The starting design was an 87-residue helical minibinder directed at hydroxyisourate hydrolase from Actinomycetes, and it could not be placed on that target with any confidence. All structures and outcomes described here were computed, and none was confirmed by experiment.

Target sequence: MRISAQAVDVVYGRPAAGVRVRIDRKITDVYGNADEWVTVAQAETDGDGCIDLQDWTVDHRLGPGPYRLVFDSDAYFATLGLSAAYKEVSVEVRLTDDSDGCQVEVRLAPYSYSMFFGLRG

Starting sequence: VFNVPVSELRSMTLRELIEFLVAFFKEAISSDDPAISRYFRRQYRYYEDFLLRVNVDEDDEEERSLALNIARIAIYEYARIARESAQ

Structure prediction before any mutation:
């Protein structure tokens, strides 16, 4: 397993459940004209604010290369009746052949966020 | 290599995309180039459950979109690996 995620709602001090997350892979077209982000997996945080290995739409034992994770935080705050200063939280990550995995934690508030990375041991 | 432009892939139904992917993986896994066959044998293990269990008759747009994106990545990765093997 390569990527796990967690979201925390700092407004209510609890897990952020129902946050949609996607993993995109960067590719270059065959003709070399442009880079493009192509979605390869999607998931939603569970009641504990977590996305476990089996929760992704496709098993994300992904090959090495450039990826990004995108958390749809605006939609999350909208379900709470809140407006956020930002639309989403995204981070580009580079996976390597020998990565055991990447753990990403995001902490969400309407006007700020923080993000933490860890390599899985 | 299957040399299919993106516009053609985008016009495919879920059934056509799944049939394309199955054929693509079968050919790639049988490649004489061990870098290609080894890579796509591993990648097939990731997608096998999806490819075998998707209900192509429901024509679900989320599944179709994922199948399309998997096909685009597969074509890109095949070309990249083939280029690296040619040195």
């Amino acid at each position: 397993m390569r990527i796990s995620a967690q979201a925390v709602d700092v407004v209510y001090g609890r897990p952020a459940a129902g946050v949609r997350v996607r993993i995109d892979r960067k590719i270059t077209d065959v003709y070399g004209n442009a880079d493009e982000w192509v979605t390869v997996a999607q998931a939603e945080t569970d009641g504990d604010g977590c996305i476990d290995l089996q929760d992704w739409t496709v098993d994300h034992r992904l090959g090495p290369g450039p990826y990004r994770l995108v958390f749809d935080s605006d939609a999350y705050f909208a379900t709470l009746g809140l407006s956020a200063a930002y639309k989403e939280v995204s981070v580009e990550v580079r996976l390597t052949d020998d990565s055991d995995g990447c753990q990403v934690e995001v902490r969400l508030a309407p006007y700020s966020y923080s993000m933490f990375f860890g390599l899985r041991g | 290599v299957f040399n299919v432009p993106v516009s053609e892939l985008r016009s495919m139904t879920l059934r056509e995309l799944i049939e394309f992917l199955v054929a693509f993986f079968k050919e790639a896994i049988s490649s004489d180039d061990p870098a290609i066959s080894r890579y796509f044998r591993r990648q097939y293990r990731y997608y096998e459950d999806f490819l075998l269990r998707v209900n192509v008759d429901e024509d679900d747009e989320e599944e179709r979109s994922l199948a399309l994106n998997i096909a685009r990545i597969a074509i890109y990765e095949y070309a990249r690996i083939a280029r690296e093997s040619a040195q």

Binding after L21M, Y46Q and I73V was predicted to be much stronger, and this variant became the parent, the best design so far and the basis for further swaps. A defined pose emerged. Gln46, on binder helix 3, lay against the target's loop residue Arg61 and hydrogen-bonded to its backbone, while Val73, on helix 4, packed against the target's strand residue Arg25. Met21, on helix 2, made no lasting contact. The gain could not be assigned to any single swap.

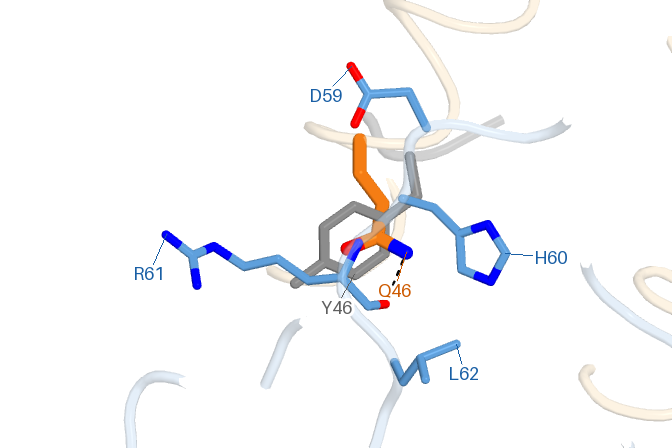
Y46Q beside target residues Asp59 to Leu62, with the old side chain gray, the new one orange and the target blue. These views use one predicted model apiece and draw its polar contacts as dashes; the discussion ignores those that don't recur across predictions.

The variant carrying Q46S, N69V and Y76H was set against the parent, and its predicted binding was far inferior, with no reliable pose. Besides Gln46, it altered two helix 4 residues: Asn69, which had rested on the target's Val38 and Thr39 and hydrogen-bonded to the Thr39 backbone, and Tyr76, which had covered the target's Ile27 and Thr28. Disturbing three contact points at once may have been too much.

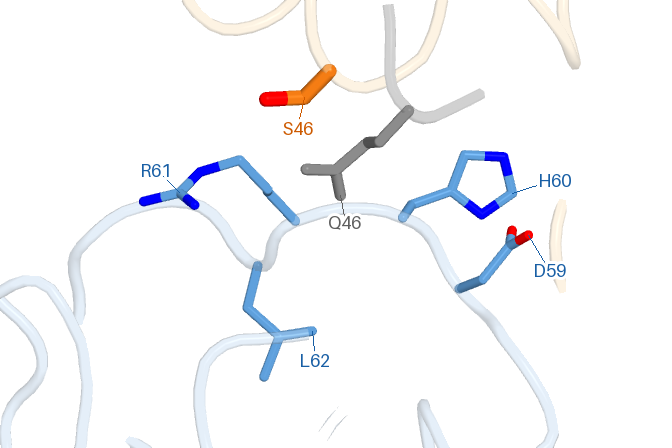
Q46S beside target residues Asp59 to Leu62.

E62R with R72A, compared with the parent, was predicted to reduce affinity sharply, and again no pose was dependable. On helix 4, Glu62 had only grazed the target's Gln42, but Arg72 had packed against its Ile27 and formed a salt bridge with its Glu36. Alanine could do neither, although the arginine introduced at position 62 may have shared the blame.

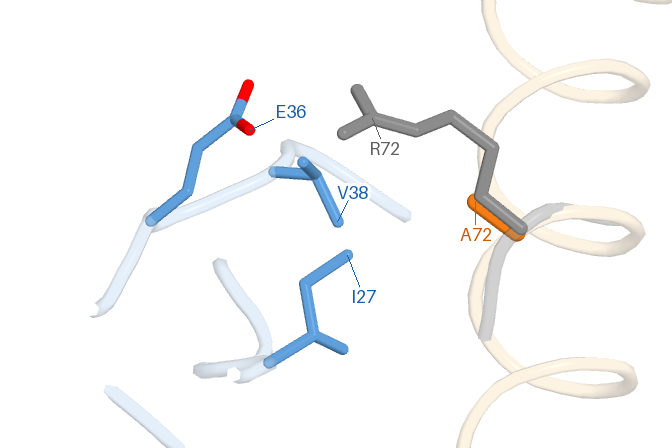
R72A, laid onto the parent's pose, with target Ile27, Glu36 and Val38.

Binding after R80Q was predicted to be stronger, and the swap was carried forward. Neither side chain at this helix 4 position touched the target consistently, so the contacts did not explain the gain.

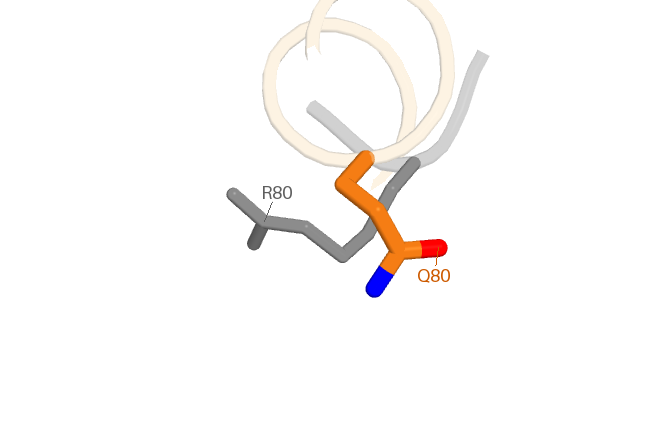
R80Q, with no target residue near enough to be drawn.

The F2L and L66I variant proved superior to the parent in predicted binding and replaced it. Binder position 2, in a loop, stayed clear of the interface. On helix 4, Leu66 had touched the target's Thr39, Val40 and Gln42. Ile66 kept the latter two, and the binder's Ile70 now also met Val40. Isoleucine, branched closer to the backbone, may have seated the helix better, though that swap was not tried alone.

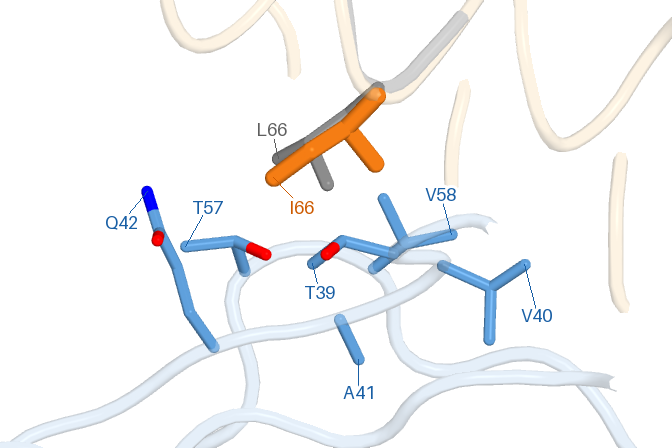
L66I with target residues Thr39 to Gln42, Thr57 and Val58.

Q46F with A82V was predicted to leave affinity about level with the parent's. Gln46 had packed against the target's His60 and Arg61. Phe46 instead spread from Arg61 to Pro64 and bonded to Arg61 backbone to backbone, which needs no polar side chain. Position 82 on helix 4 remained out of contact, while the binder's Arg83 reached the target's Val30. The broader footprint brought no net advantage, and the parent was kept.

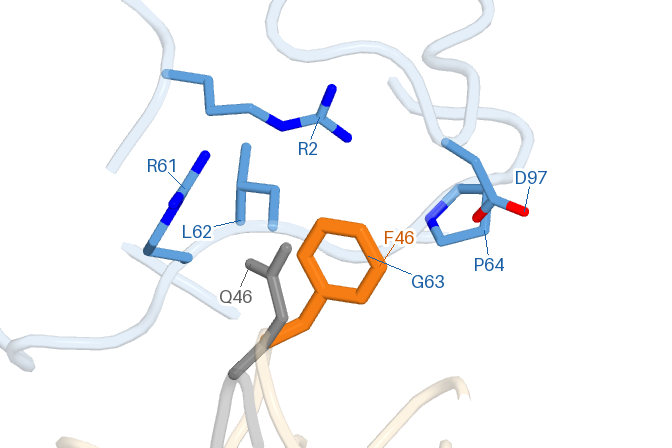
Q46F, with the parent laid onto the variant's pose, near target residues Arg61 to Pro64.

Modelled binding after Y76F was essentially the same. Phenylalanine covered the target's Ile27 and Thr28 as tyrosine had, suggesting that the hydroxyl was dispensable. A new contact between the binder's Tyr47 and the target's His60 made no evident difference.

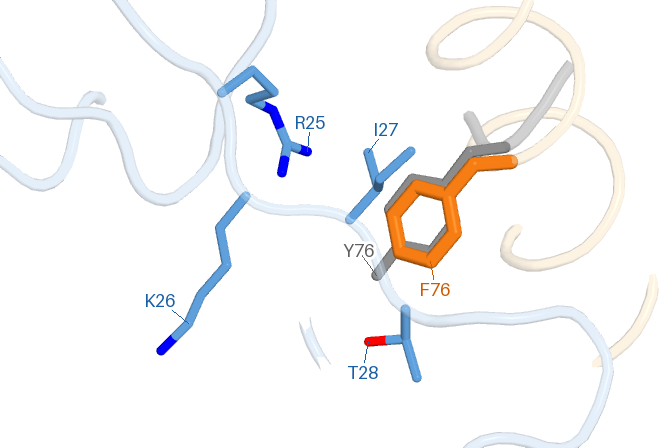
Y76F with target residues Arg25 to Thr28.

Set against the parent, the Q43E, F50Y and E77D variant was indistinguishable in predicted binding. On helix 3, Glu43 lost the hydrogen bond that Gln43 had donated to the target's Arg61 backbone, while Tyr50 preserved the packing on its Val58. On helix 4, Asp77 formed a salt bridge with the target's Arg25, which Glu77 had only brushed. The binder's Tyr47 gained target His60 and its Ile70 lost target Val40, so gains and losses may have cancelled.

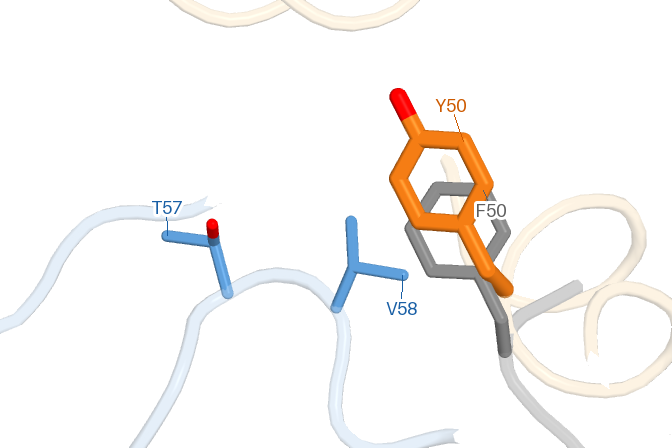
F50Y with target Thr57 and Val58.

E77K was predicted to reduce affinity greatly relative to the parent, leaving the pose uncertain. Although Glu77 had made only marginal contact with the target's Arg25 and Gly63, charges act at a distance, and the swap probably turned attraction to Arg25 into repulsion.

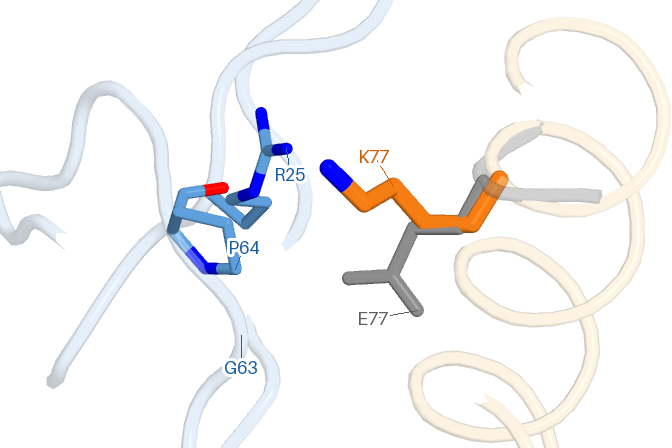
E77K, laid onto the parent's pose, with target Arg25, Gly63 and Pro64.

Binding after E62Y was predicted to be much weaker. In the current parent, Glu62 formed a salt bridge with the target's Arg20 and a hydrogen bond with its Gln42. Tyrosine kept only the Gln42 contact, and the binder shifted: its Ile66 picked up target Thr39, but its Gln46 and Phe50 no longer packed on the target's Arg61 and Val58. The bulky ring may have forced this displacement.

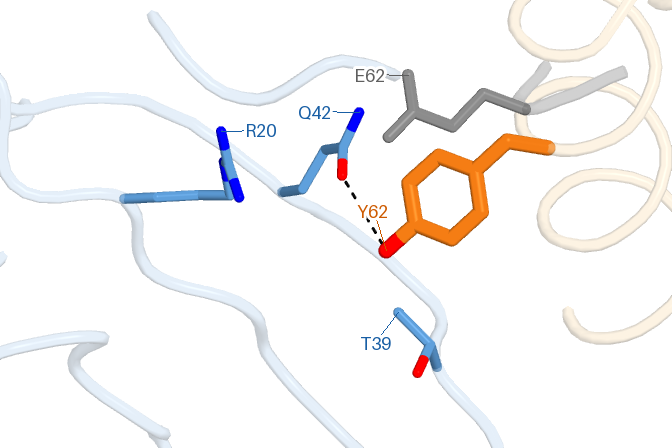
E62Y with target Arg20, Thr39 and Gln42.

The E27R and F50Y variant was far inferior to the parent in computed binding. The pose moved, separating binder positions 50 and 46 from the target's Val58 and Arg61, while the binder's Arg45 and Ile66 found target Tyr31 and Thr39. Tyr50 had been tolerated in another combination, which cast suspicion on the charge reversal in helix 2. However, binder position 27 had no stable contact in either form, and the cause remained unclear.

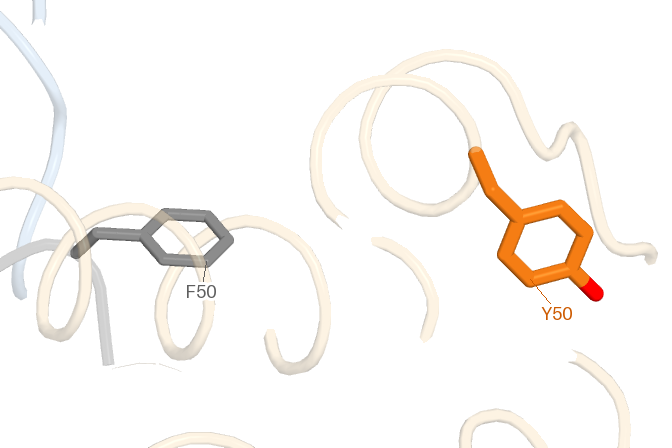
F50Y, with the parent laid onto the variant's pose and no target residue near enough to be drawn.

F50M with E77Q was predicted to preserve the parent's affinity. The flexible Met50 reached the target's His60 as well as Val58, and Gln77 hydrogen-bonded to its Arg25. The binder's Tyr47 and Glu63 also met target His60 and Thr57, respectively, but these additions yielded no overall gain.

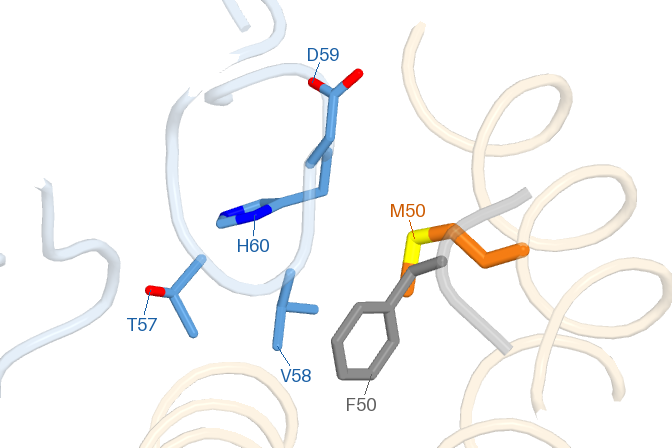
F50M with target residues Thr57 to His60.

Predicted binding after Q43E, Q46F and Y76F was about the same. Glu43 again gave up the hydrogen bond to the target's Arg61 and merely skimmed its Pro64. Phe46 bonded to Arg61 through the backbone and packed on target Arg61, Gly63 and Pro64, while Phe76 stayed on target Ile27 and Thr28. This target loop seemed to accept either polar or aromatic partners.

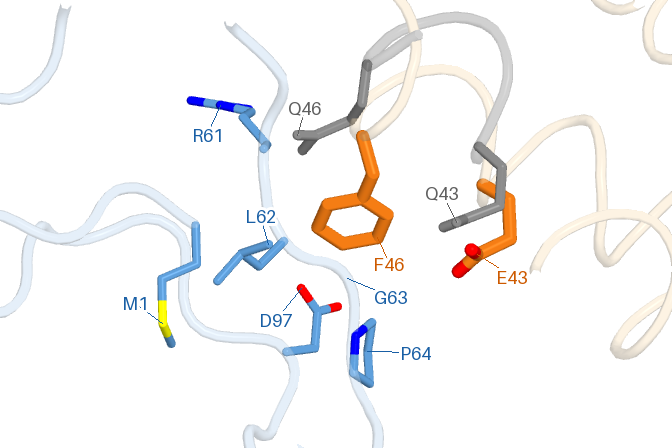
Q46F and Q43E, with the parent laid onto the variant's pose, near target residues Arg61 to Pro64.

The E62T and V73D variant fell far below the parent in predicted binding and had no trustworthy pose. Glu62's links to the target's Arg20 and Gln42 were at stake, as was Val73's packing on its Arg25. Aspartate might seem a natural partner for arginine, but it is costly to bury near hydrophobic side chains. Either swap could have been responsible.

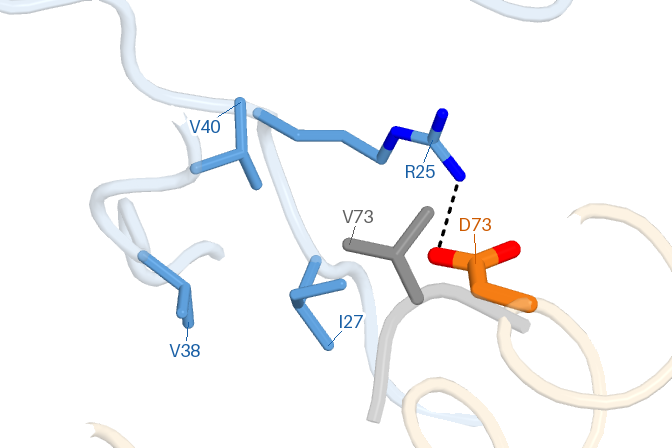
V73D with target Arg25, Ile27, Val38 and Val40.

E77Q alone, compared with the parent, was predicted to reduce affinity. Glutamine hydrogen-bonded to the target's Arg25, yet this apparently did not make up for the lost negative charge. By inference, F50M had offset that cost when the two were combined.

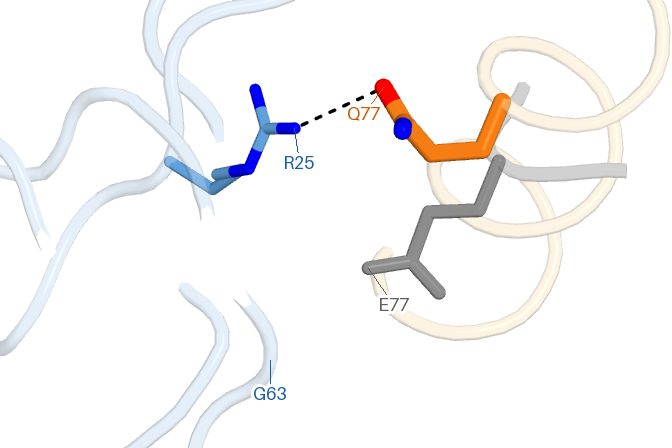
E77Q with target Arg25 and Gly63.

Binding after E77M was predicted to be much weaker, and the binder could no longer be placed reliably. Methionine offered the target's Arg25 neither a charge nor a good hydrogen bond. This fitted the pattern at position 77, where acids appeared best suited, the amide less so, and nonpolar or basic side chains least.

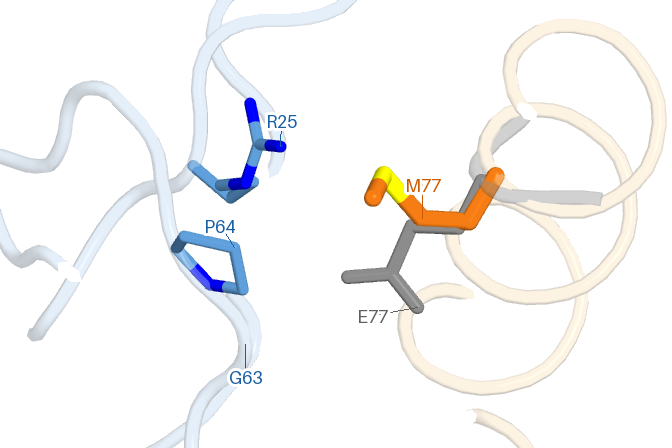
E77M, laid onto the parent's pose, with target Arg25, Gly63 and Pro64.

The E62N variant could not be told apart from the parent in predicted binding. Asparagine lost the salt bridge to the target's Arg20 but kept the hydrogen bond to its Gln42. The salt bridge thus appeared dispensable, and tyrosine's penalty was more plausibly one of size.

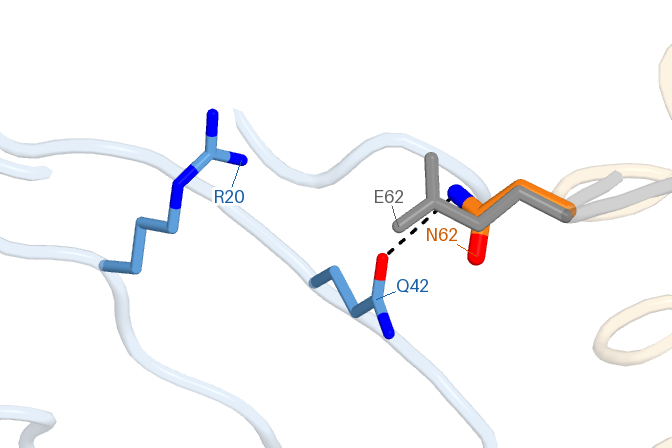
E62N with target Arg20 and Gln42.

R42D with N69Q was predicted to reduce affinity severely, leaving no settled pose. The binder's Arg42, on helix 3, had packed against the target's Arg61 despite their like charges, and an acid there did not rescue this variant. Glutamine, one carbon longer than Asn69, may have fitted poorly against the target's Val38 and Thr39 backbone, but the two effects could not be separated.

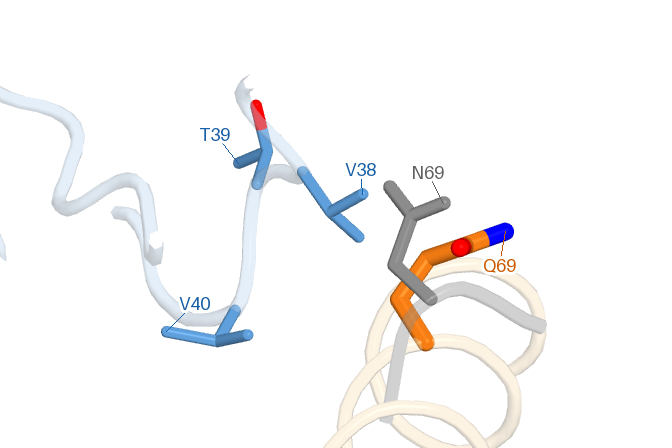
N69Q with target Val38, Thr39 and Val40.

The best design overall therefore carried F2L, L21M, Y46Q, L66I, I73V and R80Q. It had a confidently modelled interface and far stronger predicted binding than the starting design.

Final sequence: VLNVPVSELRSMTLRELIEFMVAFFKEAISSDDPAISRYFRRQYRQYEDFLLRVNVDEDDEEERSIALNIARVAIYEYAQIARESAQ

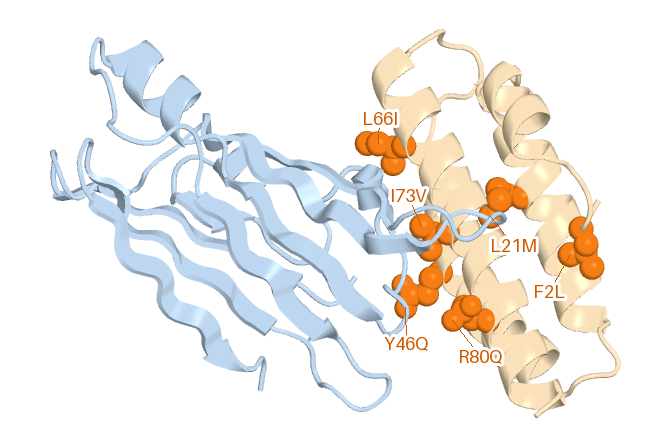
The final complex, with the target pale blue, the binder pale orange and side chains that differ from the start as orange spheres.

The predictions favored a binder that laid helix 4 across the target's strands and helix 3 along its Val58 to Pro64 loop. On helix 4, they favored aliphatic residues at positions 66, 70 and 73 against the target's Val40 and Arg25, Asn69 at its Thr39 backbone, Arg72 at its Ile27 and Glu36, and tyrosine or phenylalanine at 76 over its Ile27 and Thr28. Position 77 preferred an acid near the target's Arg25, and position 62 a modestly sized hydrogen-bonding partner for its Gln42.

Helix 3 appeared more permissive, accepting glutamine or phenylalanine at 46 against the target's Arg61 and a large, mostly nonpolar residue at 50 against its Val58. The binder's Tyr39, Arg42, Gln43 and Arg53 completed the contacts with that loop, the last through a salt bridge to target Asp59. The clearest things to avoid were a bulky ring at 62 and loss of the negative charge at 77. Replacing Asn69, Arg72 or Val73 also went with large predicted losses, though only ever alongside other swaps.